# An antibody Fv against TerB

Our target is the tellurite resistance protein TerB from Azohydromonas.

Target sequence: MSTDRDTDTPEAMARLIALLIVADTKLDPRELAMLDELDAFGRIGIERTEFMRVASELCEELGERLQQRPWLTLSERALIEAELQTVRDPARRRLVARLGAAVITADGRVQDSERVLFDHLLLRWGLTRADVSQAVREDGAGRAS

Starting Fv, numbered sequentially along each chain: VH: QVQLLESGAVLARPGTSVKISCKASGFILENYLMHWVKQRPGQGLEWIGGNFQYFELIMYDPKFQGRVTITADTSTSTVFMELSSLRSEDTAVYYCARRSGYSFDYWGQGTLVTVSS VL: DIQMTQSPSSLSASVGDRVTITCKASQDISKKLSWYQQKPEKAPKSLIYYADNLADGVPSRFSGSGSGTDYTLTISSLQPEDFATYYCLQLKSLLSTFGGGTKVEIK

Predicted starting complex, target first:
């Protein structure tokens, strides 16, 4: 996966959100529905169809890597690190982390691979689990409408 | 082999507290939303609360707020529910359950708590 | 606070009958609903998740449907082992809520 994309764009945020919630190289329609409920596309400034294009490209890239390297390697960490550098603005970083955490919480579990990604994101961005849990509680408690 | 093993039945007096354990095996406890469910004899299922240890989240149904405390010990892979100021209507079976996706996919065997005067 | 109204509270049916059980939410829950079977003195068992997905090991005679506020569990051909109480659970809110339950009795 390449790091030559522009930084702090809606596409960069969309790609990171997709990376955080993709399981086994696929985006679950239920997770996409959760992004709609959170108004994620409006909050990051991207059209839903454009998010789908970005996510589809990511899934294809991950699929090709998995076929060539069916075990997890250092290249997966290099991918994570490179992608994390595409969003640098602190407010945008918090938004990406909040949206990822909210989707994971709505799913009720953190898969091992997702945990590795999310822990690395928090560490590299100087965020704590407590920083995102407050926002998740607010999003989860207030959506009964 | 995912398994949730609850602590044994409890006979308690009104006004005291009880603490029930739920030991998880076959998965990493802190990575899952864990829930507690009450069922009085002959009655339906009632959600009490839950925790997602990875995100340090704890939730309670307002009916139990103030009397229930949910905690976890990740080193022993165990979640606990403590219910204080016991009353006769607290006589029930208490289940722990694991959430995965949009389902409670594994349940403990249940712990009978009997509150008698 | 999301309330779940489950109906009927009980029913009797013969082996081979088609059985339907409904849950109505007080607001849109976006298919975030699961169904459980509970036999006497046993823990509940997952049947259906996300409104219409069959849990592993559950016979294909069970199915779920619905969207918005209205959800249905269907047993296409009731078997003797299906005698049980059935519950829905909403998972839209972090404060989850069970339906009141439906006791299915075999004639």
């Amino acid at each position: 996966m390449s790091t030559d994309r522009d930084t702090d764009t809606p596409e960069a945020m969309a790609r990171l959100i997709a990376l955080l919630i993709v399981a086994d190289t696929k985006l679950d329609p239920r997770e996409l529905a959760m992004l709609d409920e959170l108004d994620a596309f409006g909050r990051i400034g991207i059209e839903r169809t454009e998010f789908m294009r970005v996510a589809s490209e990511l899934c294809e890239e991950l699929g090709e890597r998995l076929q060539q390297r069916p075990w997890l390697t250092l290249s997966e960490r290099a991918l994570i690190e490179a992608e994390l550098q595409t969003v640098r603005d602190p407010a945008r970083r918090r938004l990406v982390a909040r949206l990822g955490a909210a989707v994971i919480t709505a799913d009720g579990r953190v898969q091992d691979s997702e945990r590795v990604l999310f822990d690395h994101l928090l560490l590299r961005w100087g965020l704590t689990r407590a920083d995102v849990s407050q926002a998740v509680r607010e999003d989860g408690a207030g959506r009964a409408s | 082999q995912v398994q949730l093993l609850e602590s044994g039945a409890v006979l308690a007096r009104p006004g005291t507290s009880v603490k029930i354990s739920c030991k998880a095996s076959g998965f990493i406890l802190e990575n899952y939303l864990m829930h507690w469910v009450k069922q009085r004899p002959g009655q339906g299922l009632e959600w009490i609360g839950g925790n997602f240890q990875y995100f340090e989240l704890i939730m309670y149904d307002p009916k139990f707020q103030g009397r229930v405390t949910i905690t976890a010990d990740t080193s022993t892979s165990t979640v606990f529910m403590e219910l204080s100021s016991l009353r006769s209507e607290d006589t029930a079976v208490y289940y722990c359950a694991r959430r995965s996706g949009y389902s409670f996919d594994y349940w403990g065997q249940g712990t009978l708590v009997t509150v008698s005067s | 606070d999301i309330q779940m109204t489950q109906s009927p509270s009980s029913l009797s049916a013969s082996v081979g009958d088609r059985v339907t059980i409904t849950c109505k939410a007080s607001q849109d829950i976006s298919k975030k609903l699961s169904w459980y079977q509970q036999k006497p003195e046993k823990a509940p068992k997952s049947l259906i998740y996300y409104a219409d997905n069959l849990a592993d090991g559950v016979p294909s005679r069970f199915s779920g449907s619905g969207s918005g506020t209205d959800y249905t569990l269907t047993i296409s051909s009731l078997q003797p082992e299906d005698f049980a109480t059935y519950y829905c659970l909403q998972l839209k809110s972090l404060l989850s809520t069970f339906g009141g339950g439906t006791k299915v009795e075999i004639k």

Every structure and binding effect we discuss here comes from prediction rather than measurement.

## Heavy CDR1 and CDR3 at the target's loop

After heavy N31F and light L94S, the binder is predicted to show a large loss in affinity relative to the starting design. Heavy N31 lies against target V110, shares a backbone hydrogen bond with it, and also bonds to target R115. Light L94 rests on target T105 and G140. Phenylalanine lacks the polar amide and serine offers less nonpolar surface, but the variant cannot be placed reliably, so either change could be responsible.

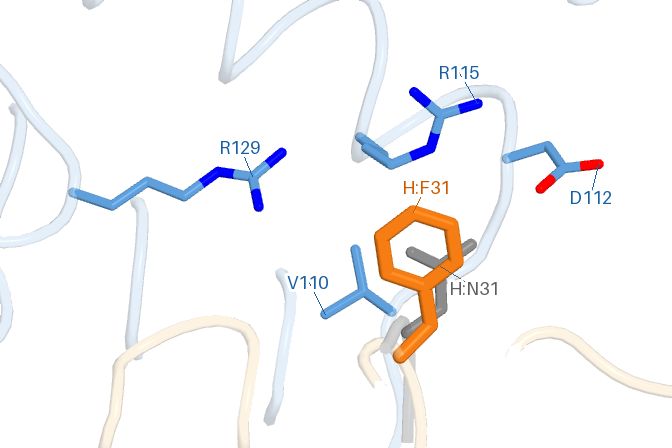
Heavy N31F beside target V110, D112, R115 and R129, with the old side chain in gray, the new one in orange and target residues in blue. Throughout, dashed lines are the polar contacts of just the one model drawn; the text counts only contacts that most of the models share.

Following heavy S100A, the binder is expected to hold the target about as tightly as the incumbent, our best design so far. The serine's hydrogen bond to target R109 gives way to simple contact from alanine, which suggests that the bond is worth little. We keep the serine.

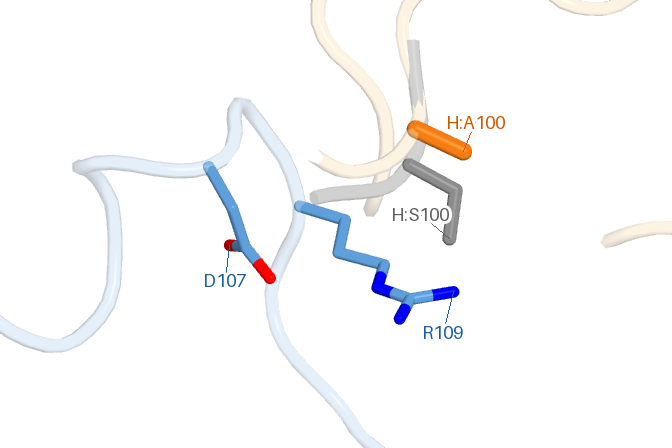
Heavy S100A with target D107 and R109.

## Heavy CDR2 and the target's helices

Next come heavy F55L and heavy G101S, and predicted binding improves. Heavy F55 sits against target A101, I104, F118 and V132. The smaller leucine settles instead on T105 and V136, with a backbone hydrogen bond to S133. Heavy S101 keeps the glycine's backbone bond to target D107.

Nearby, heavy N31 gains a bond to target D112 and heavy Y102 meets D107, while a few contacts lapse, including that of light S30 with target E37. The loops may simply seat better, though we cannot divide the credit. Both changes go forward in the new incumbent.

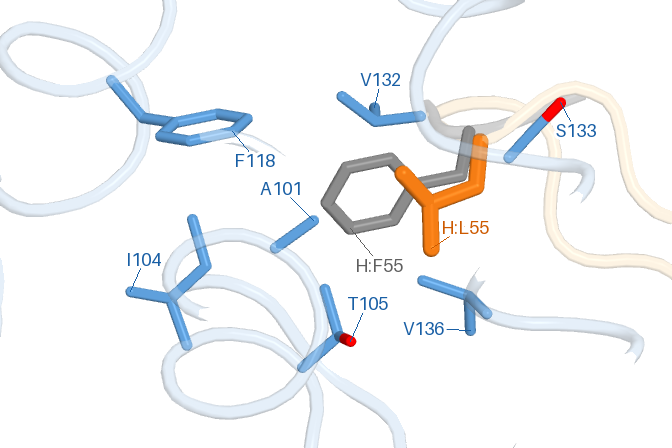
Heavy F55L with target A101, I104, T105, F118, V132, S133 and V136.

After heavy L57Y and heavy S100W, modelled affinity falls far below the incumbent's. Heavy L57 covers target S133 and R137, whereas tyrosine retains only R137. Heavy S100 now just grazes target D107 and R109, while tryptophan bonds to the first and leans on the second. Heavy S101 gains a bond to target R30, and heavy F52 loses target G108. These contacts hardly explain so large a drop, though one or both rings may be too bulky.

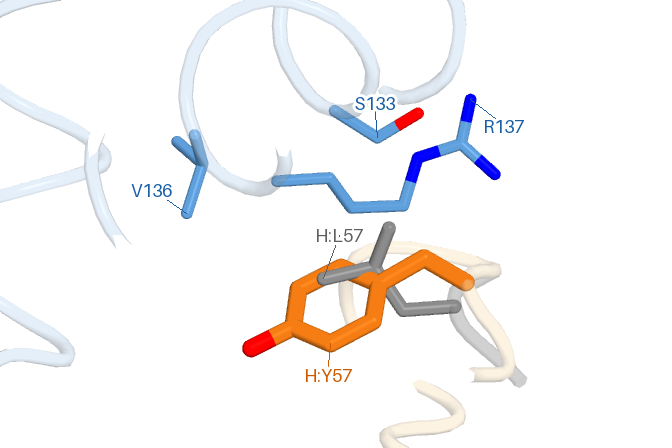
Heavy L57Y with target S133, V136 and R137.

Following heavy I58V, the binder should bind about as tightly as the incumbent, by prediction. Both residues hydrogen-bond to target R137 through their backbone, so trimming the side chain probably matters little. Isoleucine stays.

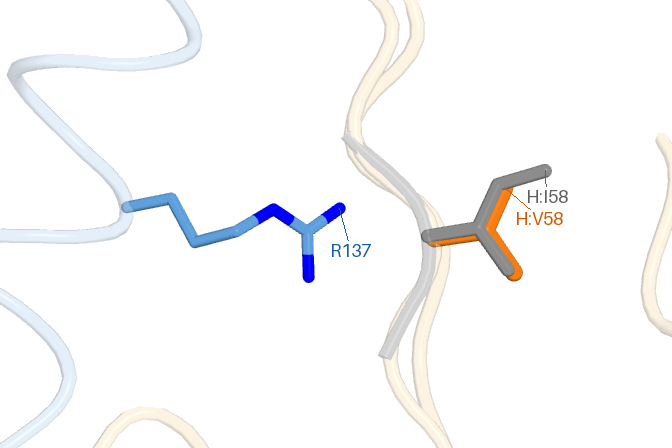
Heavy I58V with target R137.

Now take heavy Y54Q with light S93D: computed binding worsens sharply. In the incumbent, heavy Y54 spreads across target V110, R115, D119 and R129 and hydrogen-bonds to D119. Light S93 bonds to the backbone of target G140. Glutamine cannot reproduce a broad ring, and aspartate cannot ordinarily donate a hydrogen bond as serine does. Either could matter, but we have no trustworthy structure of this complex to inspect.

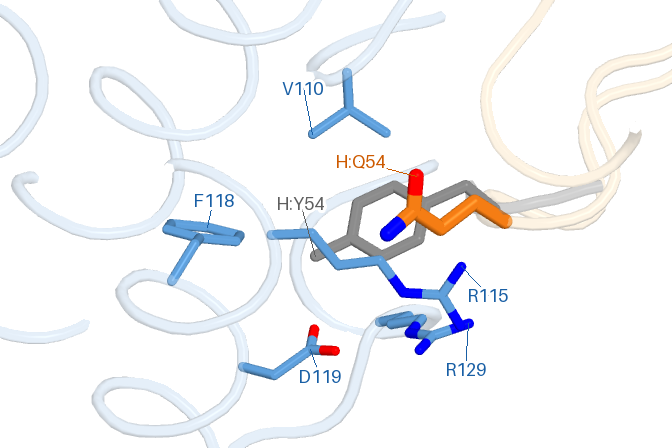
Heavy Y54Q, laid onto the earlier design's pose, with target V110, R115, F118, D119 and R129.

## The surfaces around target D107 and D119

After heavy R99M, the binder shows a predicted gain in affinity over the incumbent. The arginine bonds to the backbone of target A106 and touches G108. Methionine gives up that bond and lies along both D107 and G108.

Now look at the neighbors. Heavy S101 adds a backbone hydrogen bond to target D107, and heavy Y102 trades its bond to the A106 backbone for a backbone-to-backbone bond with D107. You might expect arginine to suit a spot near an aspartate, but it makes no salt bridge here. A flexible, uncharged side chain seems to let the loops fit together more closely. This single change earns the credit, and we carry it forward.

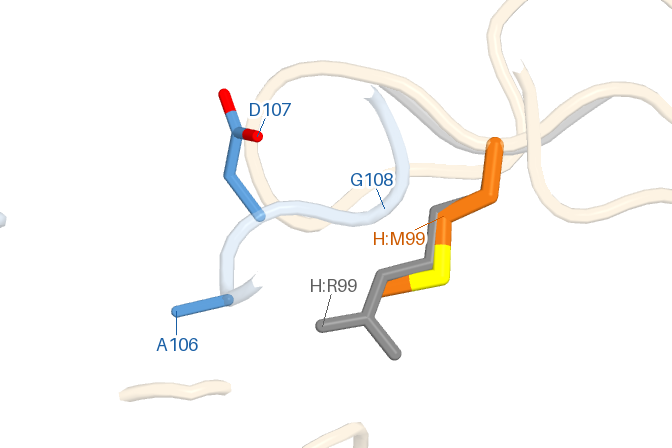
Heavy R99M with target A106, D107 and G108.

Following heavy Y54N and heavy I58R, the binder is expected to bind far less tightly. Asparagine is too short to cover the tyrosine's patch, which now includes target T105. Arginine at heavy 58 brings positive charge close to target R137, where isoleucine makes a backbone bond. Both are plausible liabilities, and the model finds no dependable binding arrangement that would separate them.

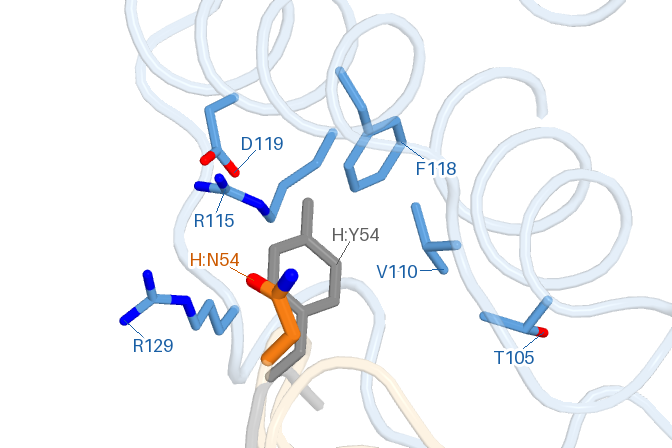
Heavy Y54N with target T105, V110, R115, F118, D119 and R129.

We turn to heavy Y54E with heavy S100Y, and predicted binding worsens greatly. Glutamate might pair with target R115 or R129, but it removes the ring and puts negative charge near D119. Tyrosine at heavy 100 adds bulk where serine only brushes target D107 and R109. Again, the placement is too uncertain to read. Each replacement of heavy Y54 so far has gone this way, which points toward the tyrosine, though each has had a companion change.

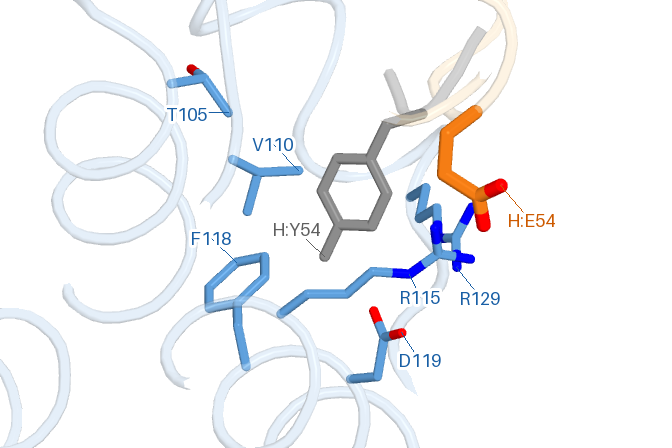
Heavy Y54E, laid onto the earlier design's pose, with target T105, V110, R115, F118, D119 and R129.

## The target's loop and its charged neighbors

After heavy N31V and light K92N, we see a computed loss in affinity relative to the incumbent. Valine keeps the backbone bond to target V110 but loses the asparagine's other contact there and its bond to R115. At light 92, a salt bridge with target E37 becomes a neutral hydrogen bond. Heavy E30 also loses its salt bridge with R115, and smaller contacts reshuffle around heavy CDR2. Weaker polar pairing at either site could account for the result.

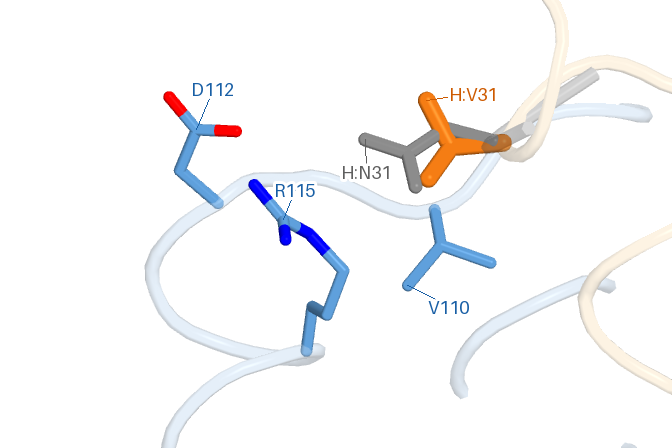
Heavy N31V with target V110, D112 and R115.

Following heavy L33R, the binder is predicted to bind about as tightly as the incumbent. Arginine keeps both the backbone bond and the close contact with target G108, while heavy F52 slips off G108 and heavy M99 off D107. The backbone seems to do the main work at this position. We retain leucine.

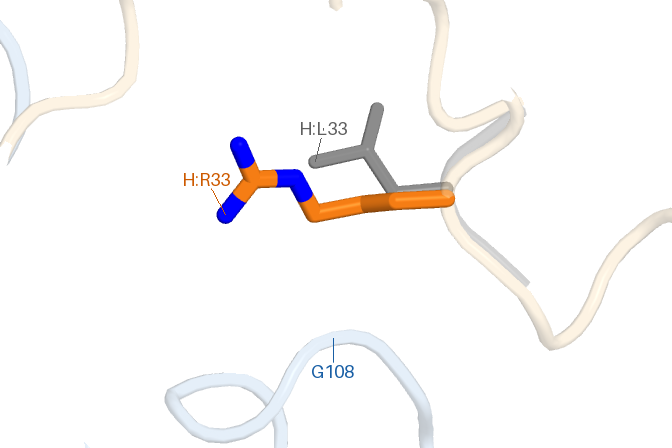
Heavy L33R with target G108.

Consider heavy S100R with light Y50H: modelled binding worsens. The new arginine presses against target R109, bringing like charges together. Light Y50 rests on target R30, which histidine scarcely reaches. Heavy S101 gains a bond to R30, but heavy Y102 loses both its contact with R30 and its backbone bond to D107. Crowding, repulsion and reduced cover of R30 are all possible causes.

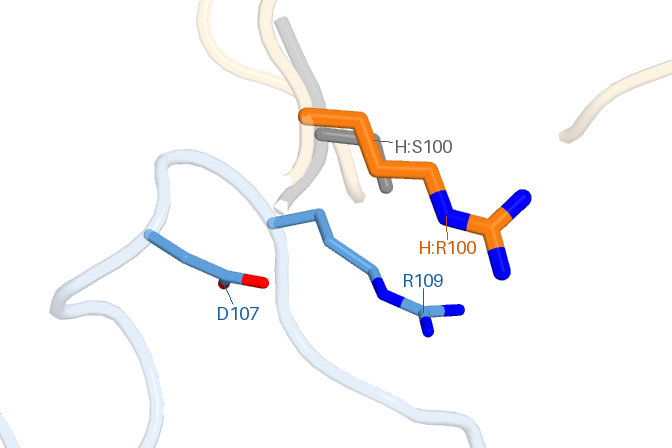
Heavy S100R with target D107 and R109.

After heavy M59E and heavy M99R, predicted affinity drops far below the incumbent's. Glutamate forms a salt bridge with target R137, which heavy M59 hardly contacts. Restoring arginine at heavy 99 brings back the bonds to the A106 backbone and undoes the added D107 bonds from heavy S101 and Y102. Light L94 also leaves target G140. We already know that the predictions prefer methionine at heavy 99, and the new salt bridge does not rescue the variant.

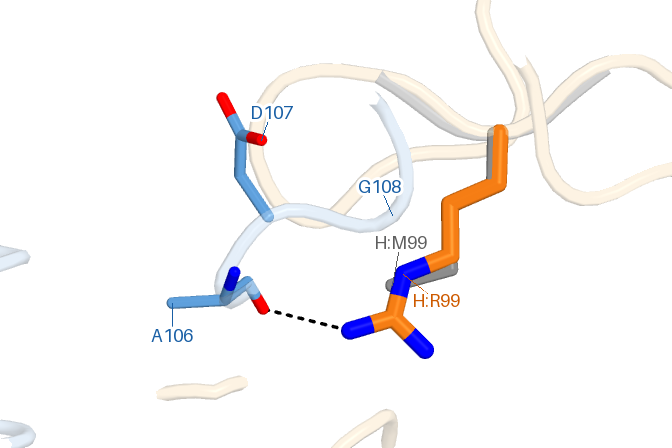
Heavy M99R with target A106, D107 and G108.

Following heavy M99R and light K92Y, the binder is expected to bind less tightly than the incumbent. Arginine again turns the loop's bonding toward target A106 at the expense of D107. Tyrosine at light 92 gives up the salt bridge with target E37 and lies against R143 instead. The reversion probably contributes, and the lost charge pair may add to it.

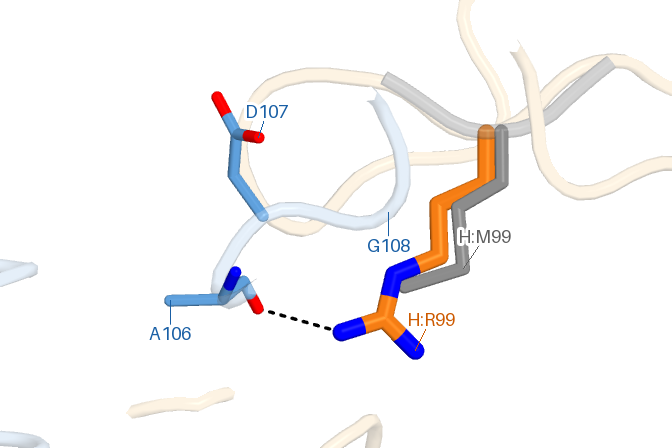
Heavy M99R with target A106, D107 and G108.

## The whole interface

The best design overall carries heavy F55L, R99M and G101S. It is predicted to bind far better than the start, with a confidently modelled interface.

Final sequence: VH: QVQLLESGAVLARPGTSVKISCKASGFILENYLMHWVKQRPGQGLEWIGGNFQYLELIMYDPKFQGRVTITADTSTSTVFMELSSLRSEDTAVYYCARMSSYSFDYWGQGTLVTVSS VL: DIQMTQSPSSLSASVGDRVTITCKASQDISKKLSWYQQKPEKAPKSLIYYADNLADGVPSRFSGSGSGTDYTLTISSLQPEDFATYYCLQLKSLLSTFGGGTKVEIK

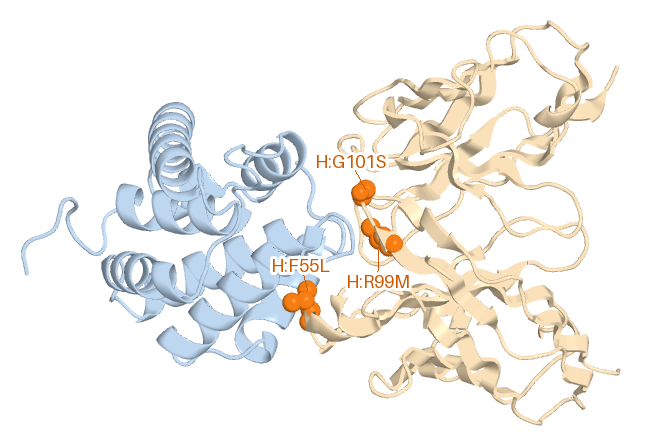
The final complex, with the target in pale blue, the binder in pale orange and the side chains that differ from the start as orange spheres.

So what does this target want? The predictions favor a close backbone fit along its loop from D107 to V110, supplied by heavy N31, L33, S101 and Y102. The clearest single lesson is methionine over arginine at heavy 99. Heavy 100 accepts serine or alanine, while every variant with a large residue there fares worse, always alongside another change.

On the target's helices, the predictions favor keeping heavy Y54, with its ring against R115 and R129 and its hydrogen bond to D119. Leucines at heavy 55 and 57 cover the stretch around T105, V136 and R137. Heavy 33 and 58, which bond through their backbones, tolerate the replacements tried.

Around that center, the favored design keeps heavy E30 and N31 facing target R115, light K32 and K92 paired with E37, and light Y50 on R30. Much of this evidence comes from paired changes. With that caution, the predictions argue against removing the heavy 54 ring, weakening those polar pairs, or putting bulk or positive charge at heavy 100 beside target R109.